The target is the eukaryotic small ribosomal subunit protein uS10.

Target sequence: MDKPQKTSTEEAPVHRIRITLTSKNVKSLEKVCGDLIKSAKDKKLKVKGPVRLPTKVLRITTRKTPCGEGSKTWDRFQMRIHKRLIDLHSSSEVVKQITSIPIEPGVEVEVTIADAS

Starting nanobody, numbered sequentially along its chain: QVQLVESGGGLVQAGGSLRLSCAASGRTSSIRTMGWFRQAPGKEREIVGAINWRRGSTYYADSVRGRVTISRDYAQNTVYLQMNSLKPEDTAVYYCAASHFYLPNLAYIGEFVHYWGQGTQVTVSS

The predicted pose of the binder on its target:
Amino acid sequence: MDKPQKTSTEEAPVHRIRITLTSKNVKSLEKVCGDLIKSAKDKKLKVKGPVRLPTKVLRITTRKTPCGEGSKTWDRFQMRIHKRLIDLHSSSEVVKQITSIPIEPGVEVEVTIADAS
Amino acid sequence: QVQLVESGGGLVQAGGSLRLSCAASGRTSSIRTMGWFRQAPGKEREIVGAINWRRGSTYYADSVRGRVTISRDYAQNTVYLQMNSLKPEDTAVYYCAASHFYLPNLAYIGEFVHYWGQGTQVTVSS
Repeated sequence: MDKPQKTSTEEAPVHRIRITLTSKNVKSLEKVCGDLIKSAKDKKLKVKGPVRLPTKVLRITTRKTPCGEGSKTWDRFQMRIHKRLIDLHSSSEVVKQITSIPIEPGVEVEVTIADAS
Repeated sequence: QVQLVESGGGLVQAGGSLRLSCAASGRTSSIRTMGWFRQAPGKEREIVGAINWRRGSTYYADSVRGRVTISRDYAQNTVYLQMNSLKPEDTAVYYCAASHFYLPNLAYIGEFVHYWGQGTQVTVSS
């Protein structure tokens, strides 16, 4: 009767996967984003992003010698925390493949699965 | 490259306790999530629990909830699985797992494991 009854359902549910990348080093962040997007496109995944999120600027002002020695010098440490968002539609098995690439040090990768199919 | 080595497995009587260790070596600074899995004979590998490396938040599967605790030791790059009130059903090979990713929902660590350990046998006799 019908040969192609079930076209899905086997074992490959497609998830919305959100990858949030953060780093103090914008070069490393862009490299990781590019590698992930390239891997996703090579596998013909539906990819959105990268979306640039606002850069956080953290300023840490401290005294070098709280015990009163040396000049009253502010050690001003300013960090810029860069953030990118990438959305994928993929099965978990394919996501494992694209996330197998080495991640550069200093890039934090957060992954969430939205199971709203 | 990260290598994970489990230890602490063995034979224990029902009702007993056992503590497993997983020591990570290599490029361990990239690890963000660690977890424990087990595989009983003839069954699929299943999650036991997971821990967020920096924050220490944990997740436990329903089959072991209340009987296990996962903790970590930063100085030794080691994660522990304390198992109490062991049952014959807990007999399995236990695997350590690690991921480079922060996972807000730790139950999904199995989808994102980058490194697996070799496994350690736990046998619970009646």

No binding experiment backs what follows; structures and outcomes alike are computed predictions.

After substituting P to W at position 104 and E to D at position 111, both in CDR3, does the nanobody bind more or less avidly?

Prediction: Far less avidly, it seems. In the starting design, our baseline, P104 rests against target E110 and T112, and binder E111 hydrogen-bonds to target S92. The variant cannot be docked reliably. Tryptophan may be too bulky here, though this round does not separate the substitutions.

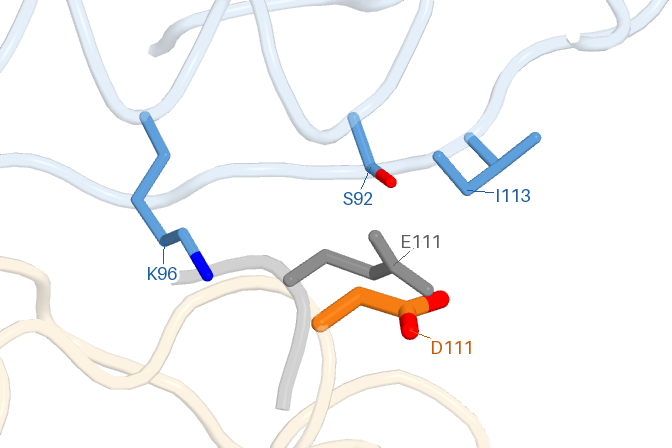
E to D at position 111 near target S92, K96 and I113, with the old side chain gray, the new orange and target residues blue. The close-ups each come from a single predicted structure, whose polar contacts are dashed; the text counts only contacts that most of the models share.

Do Y to R at position 108 and E to D at position 111 improve recognition of the target?

Prediction: No; recognition is essentially unaffected. Binder R108 lies against target I113 as tyrosine does, while the shorter D111 touches target S92 without the hydrogen bond. Aspartate seems tolerable, which points to tryptophan as the previous round's problem.

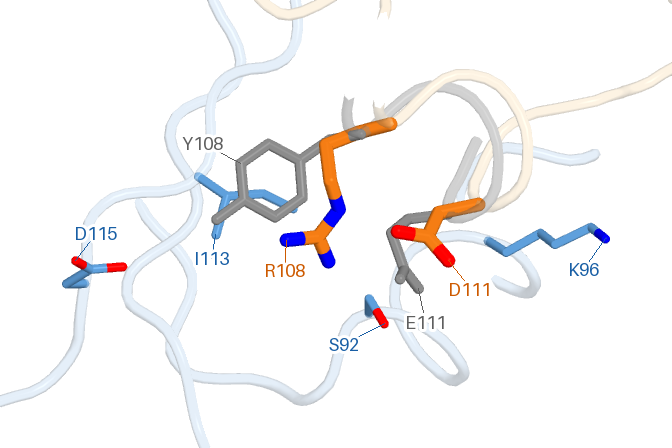
Y to R at position 108 and E to D at position 111, with target S92, K96, I113 and D115.

Do R to K at position 27, in CDR1, and F to Y at position 112, in CDR3, favour or disfavour binding?

Prediction: They strongly disfavour it, and no credible complex emerges. Baseline R27 only grazes target I103 and P105, whereas F112 nestles among target V95, V111 and I113. Burying a hydroxyl among those hydrophobic side chains is a plausible cost.

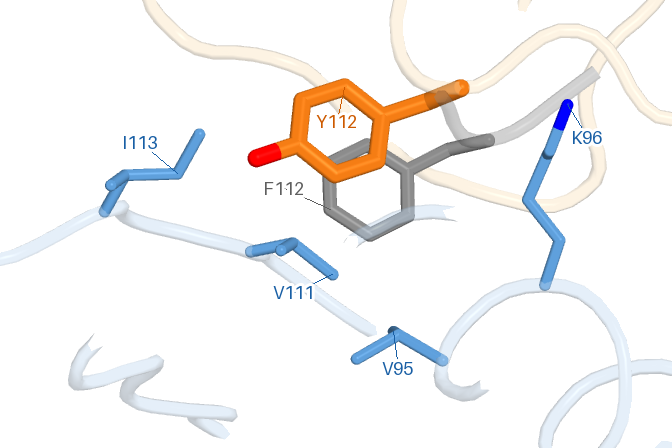
F to Y at position 112, with target V95, K96, V111 and I113.

Were the binder to carry R to Y at position 32, in CDR1, and Y to H at position 102, in CDR3, how would it fare?

Prediction: Likely on par with the baseline. Position 32 trades its salt bridge to target E108 for glancing contact. Binder H102 keeps the backbone hydrogen bonds to target V109 and V111 and touches E108 as well as E110. Main-chain pairing with a strand can plausibly accommodate different side chains.

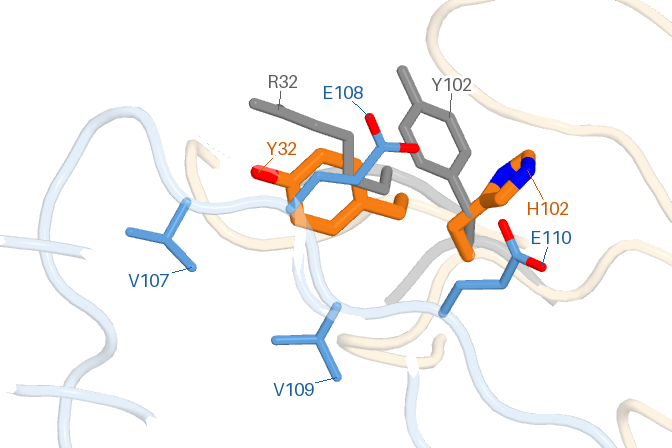
R to Y at position 32 and Y to H at position 102, with target V107 through E110.

After F to V at position 101 and P to G at position 104, is binding more or less avid?

Prediction: Apparently neither. Binder V101 retains phenylalanine's contacts with target T99, V109 and V111. Glycine gives up proline's packing but forms a backbone hydrogen bond with target V111, while binder F112 and H114 gain contacts with target K96. Gains and losses may cancel.

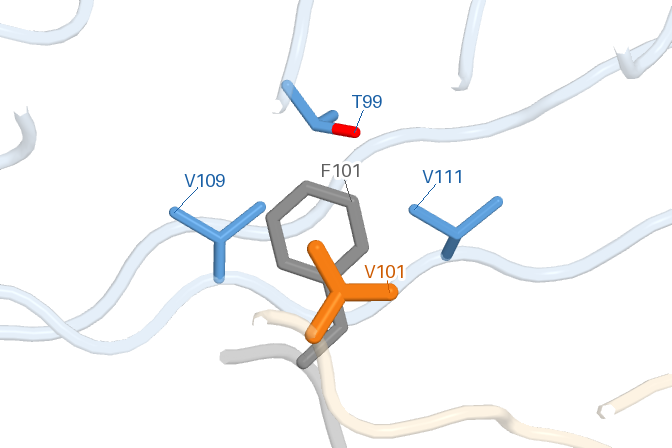
F to V at position 101, with target T99, V109 and V111.

Do F to H at position 101 and E to V at position 111 confer better recognition?

Prediction: No, recognition worsens sharply, leaving no dependable binding geometry. Histidine brings polarity to the largely hydrophobic patch of target T99, V109 and V111, and valine's side chain cannot hydrogen-bond to target S92. Either could matter.

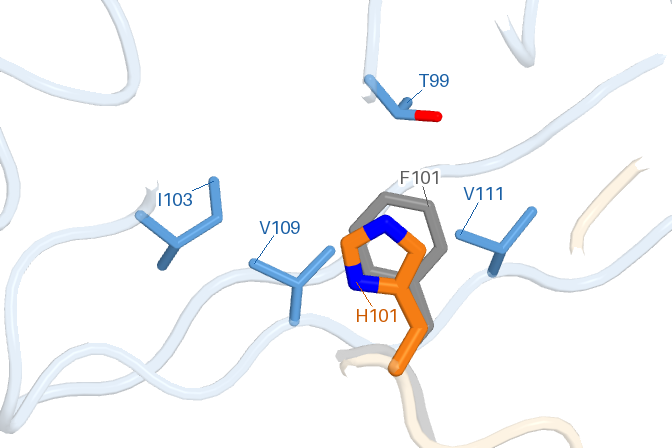
F to H at position 101, with target T99, I103, V109 and V111.

Is binding favoured or disfavoured by R to S at position 32 and L to P at position 103?

Prediction: Heavily disfavoured, with the binder's placement uncertain. Serine cannot replace the salt bridge to target E108. Proline removes a leucine that touches target V111 and may distort the backbone beside the strand pairing.

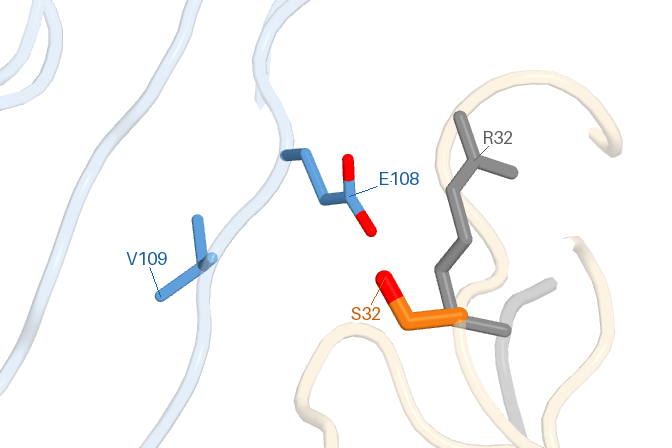
R to S at position 32, with target E108 and V109.

How would the binder fare with Y to F at position 102 and Y to G at position 108?

Prediction: Likely worse than the baseline. Binder F102 keeps the backbone bond to target V109 but loses that to V111, and G108 lets go of target I113. A new contact between binder H114 and target K96 apparently cannot compensate.

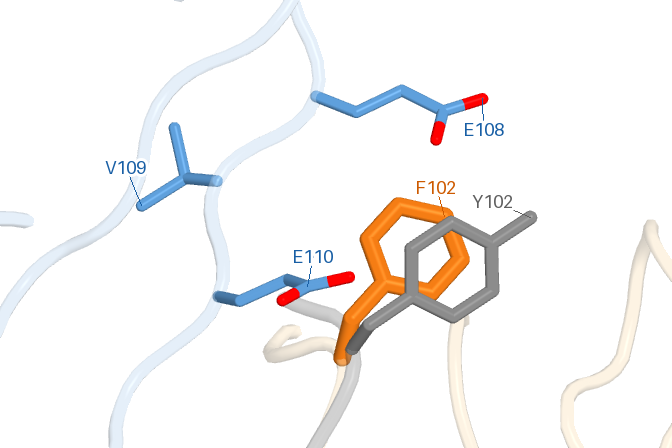
Y to F at position 102, with target E108, V109 and E110.

After F to W at position 101 and P to N at position 104, does the binder hold on more or less avidly?

Prediction: Less avidly, it seems. Binder W101 touches target T99 and V111 but no longer V109, perhaps because the larger ring fits awkwardly. Binder N104 exchanges packing against target E110 and T112 for a backbone bond to V111.

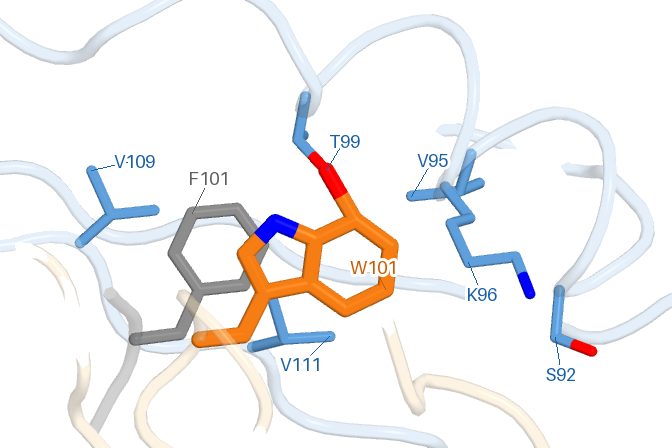
F to W at position 101, with target V95, K96, T99, V109 and V111.

Do F to Y at position 101 and Y to N at position 102 improve recognition?

Prediction: Yes, recognition improves, and both substitutions enter the baseline. Binder Y101 preserves the ring's contacts, reaches target K96 and hydrogen-bonds to T99 on the same helix. Binder N102 keeps its predecessor's backbone bonds and contact with target E110. The added contacts suggest tyrosine contributes, though neither substitution is tested alone.

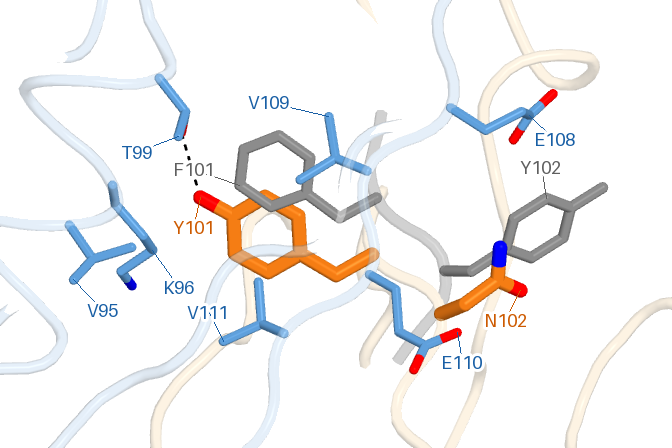
F to Y at position 101 and Y to N at position 102, with target K96, T99 and E108 through V111.

Do E to S at position 111 and F to Q at position 112 favour or disfavour binding?

Prediction: They greatly disfavour it, and the complex is no longer modelled convincingly. Baseline E111 hydrogen-bonds to target S92, while F112 covers target S92, V111 and I113. Polar glutamine is probably a poor replacement for that ring, and serine has less reach than glutamate.

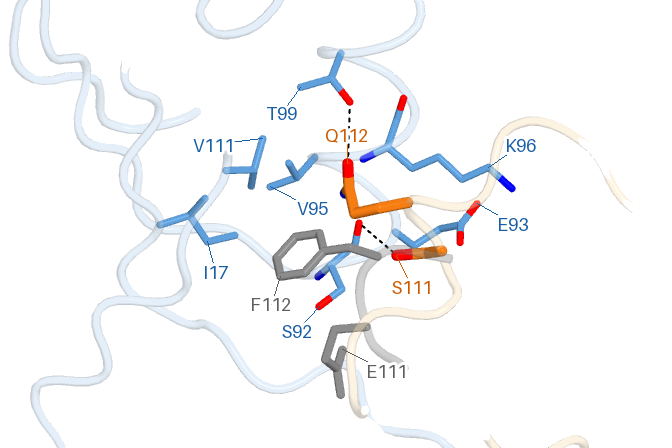
E to S at position 111 and F to Q at position 112, with target I17, S92, V95 and V111.

Were the binder to carry H to E at position 100 and N to R at position 102, how would it compare?

Prediction: Likely better, and the baseline takes on both. Binder R102 keeps the backbone pairing, adds a salt bridge to target E110 and leans on E108. Positive charge plausibly suits this acidic face of the strand. Position 100 only brushes target V109, before and after.

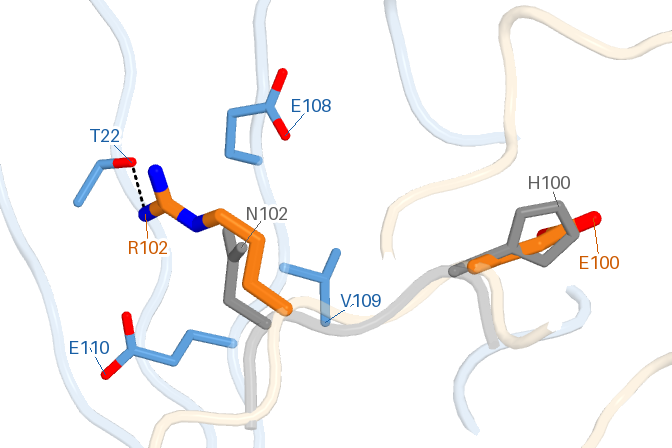
H to E at position 100 and N to R at position 102, with target T22, E108, V109 and E110.

After Y to H at position 101 and F to L at position 112, is binding more or less avid?

Prediction: Much less avid, it seems, with no trustworthy docking. Baseline Y101 spans target V95, K96, T99, V109 and V111, hydrogen-bonding to T99 and the V95 backbone, while F112 meets target S92, V111 and I113. Two smaller side chains may leave the space between helix and strand underfilled.

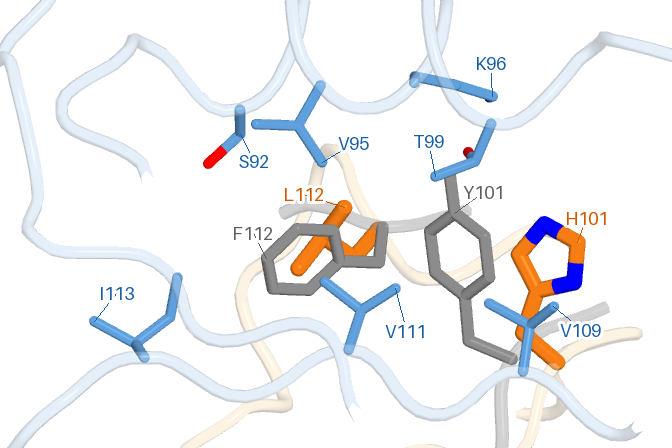
Y to H at position 101 and F to L at position 112, with target S92, V95, T99, V111 and I113.

Does recognition improve with R to F at position 54, in CDR2, and Y to E at position 101?

Prediction: No, it worsens greatly, and the binder finds no reliable placement. Phenylalanine cannot make arginine's salt bridge to target E108, and glutamate would put a charge among the target valines that tyrosine covers. Both are plausible penalties.

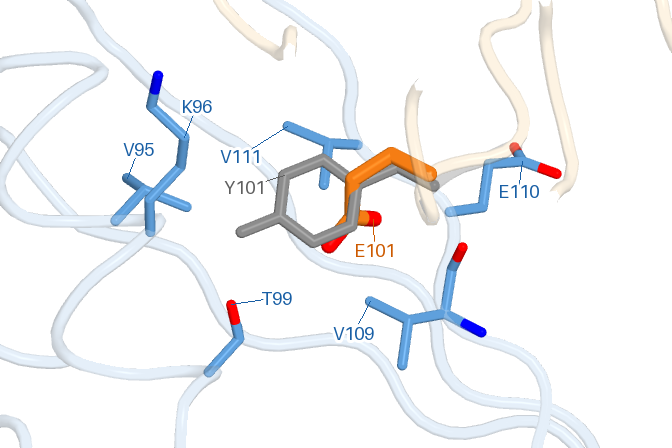
Y to E at position 101, overlaid on the earlier design's pose, with target V95, T99, V109 and V111.

Is binding favoured or disfavoured by Y to V at position 101 and P to G at position 104?

Prediction: Strongly disfavoured. Binder V101 touches only target V111, while G104 swaps packing against target E110 for a backbone bond to V111. Binder R32 loses its salt bridge, and R102 its backbone bond to target V109, despite new contacts with target E108, I113 and H15. This valine and glycine pair is neutral in the starting design, so its effect seems to depend on context, including tyrosine having more to lose.

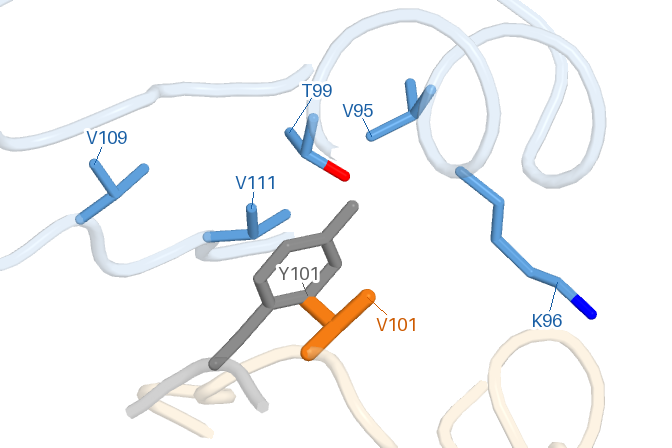
Y to V at position 101, with target V95, K96, T99, V109 and V111.

How would the binder fare with L to Y at position 103 and Y to Q at position 108?

Prediction: Likely worse than the baseline. Binder Y103 still meets target V111, and Q108 stays against target I113, even adding a hydrogen bond to its backbone. The contacts do not explain the decline.

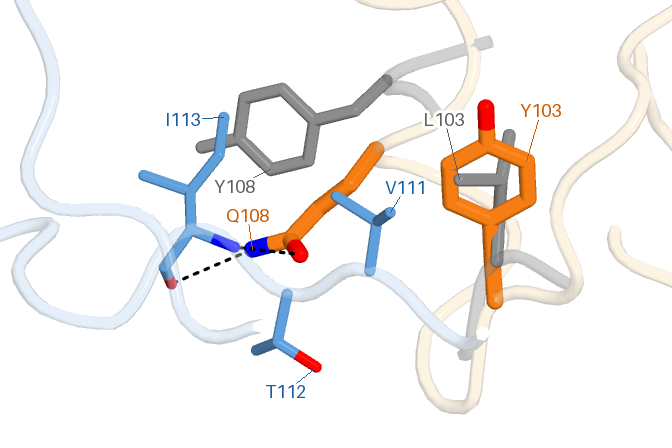
L to Y at position 103 and Y to Q at position 108, with target V111, T112 and I113.

After R to K at position 102 and L to P at position 103, does the nanobody bind more or less avidly?

Prediction: Far less avidly, it seems, and in a shifted position. Binder K102 retains the salt bridge to target E110 but loses the backbone bond to V109. Binder P103 makes no lasting contact, and Y101 slips off target T99 and V109. Both rounds with proline at 103 fare badly, suggesting that it disrupts the loop's alignment.

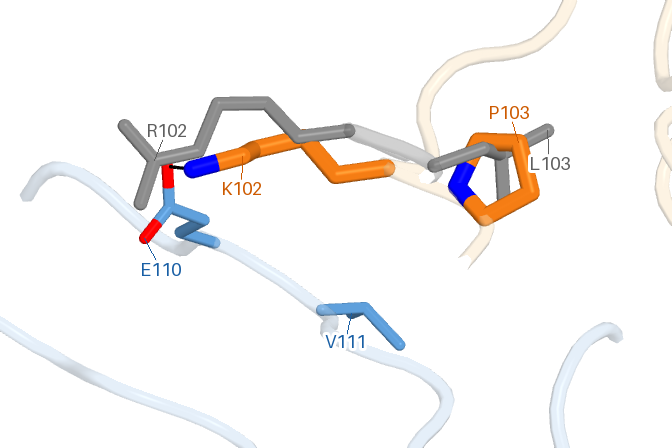
R to K at position 102 and L to P at position 103, with the old binder overlaid on the new pose beside target E110 and V111.

The best design, predicted to bind far better than the start, carries H to E at position 100, F to Y at position 101 and Y to R, by way of N, at position 102. Its modelled interface is moderately confident.

Final sequence: QVQLVESGGGLVQAGGSLRLSCAASGRTSSIRTMGWFRQAPGKEREIVGAINWRRGSTYYADSVRGRVTISRDYAQNTVYLQMNSLKPEDTAVYYCAASEYRLPNLAYIGEFVHYWGQGTQVTVSS

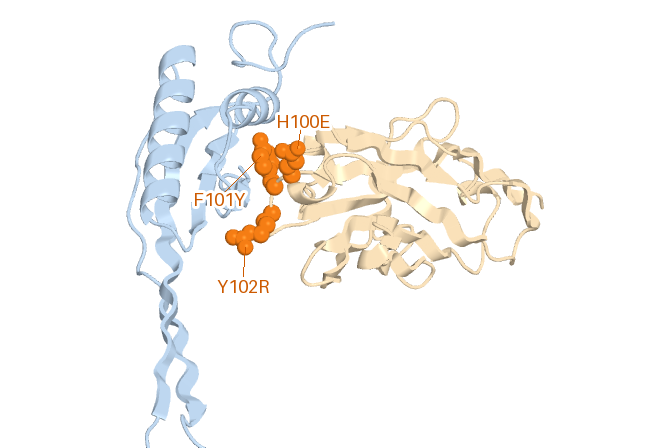
The final complex, with the target pale blue, the binder pale orange and side chains that differ from the start as orange spheres.

What, then, does this target want? The predictions favour a CDR3 that pairs its backbone with target V109 and V111 through position 102, where arginine also engages target E110. Binder R32 and R54 add salt bridges to target E108, although that from R32 appears dispensable in one variant. Between helix and strand, the predictions favour aromatics: tyrosine at 101 for packing and hydrogen bonds, and phenylalanine at 112 for hydrophobic cover. Binder L103, P104 and Y108 lie along the strand, with arginine apparently tolerated at 108, and an acidic residue at 111 meets target S92.

Because substitutions come in pairs, the cautions are inferences. The predictions argue against histidine, glutamate or tryptophan at 101, shrinking its tyrosine to valine, replacing F112, proline at 103, great bulk at 104, and stripping the side chain from 108.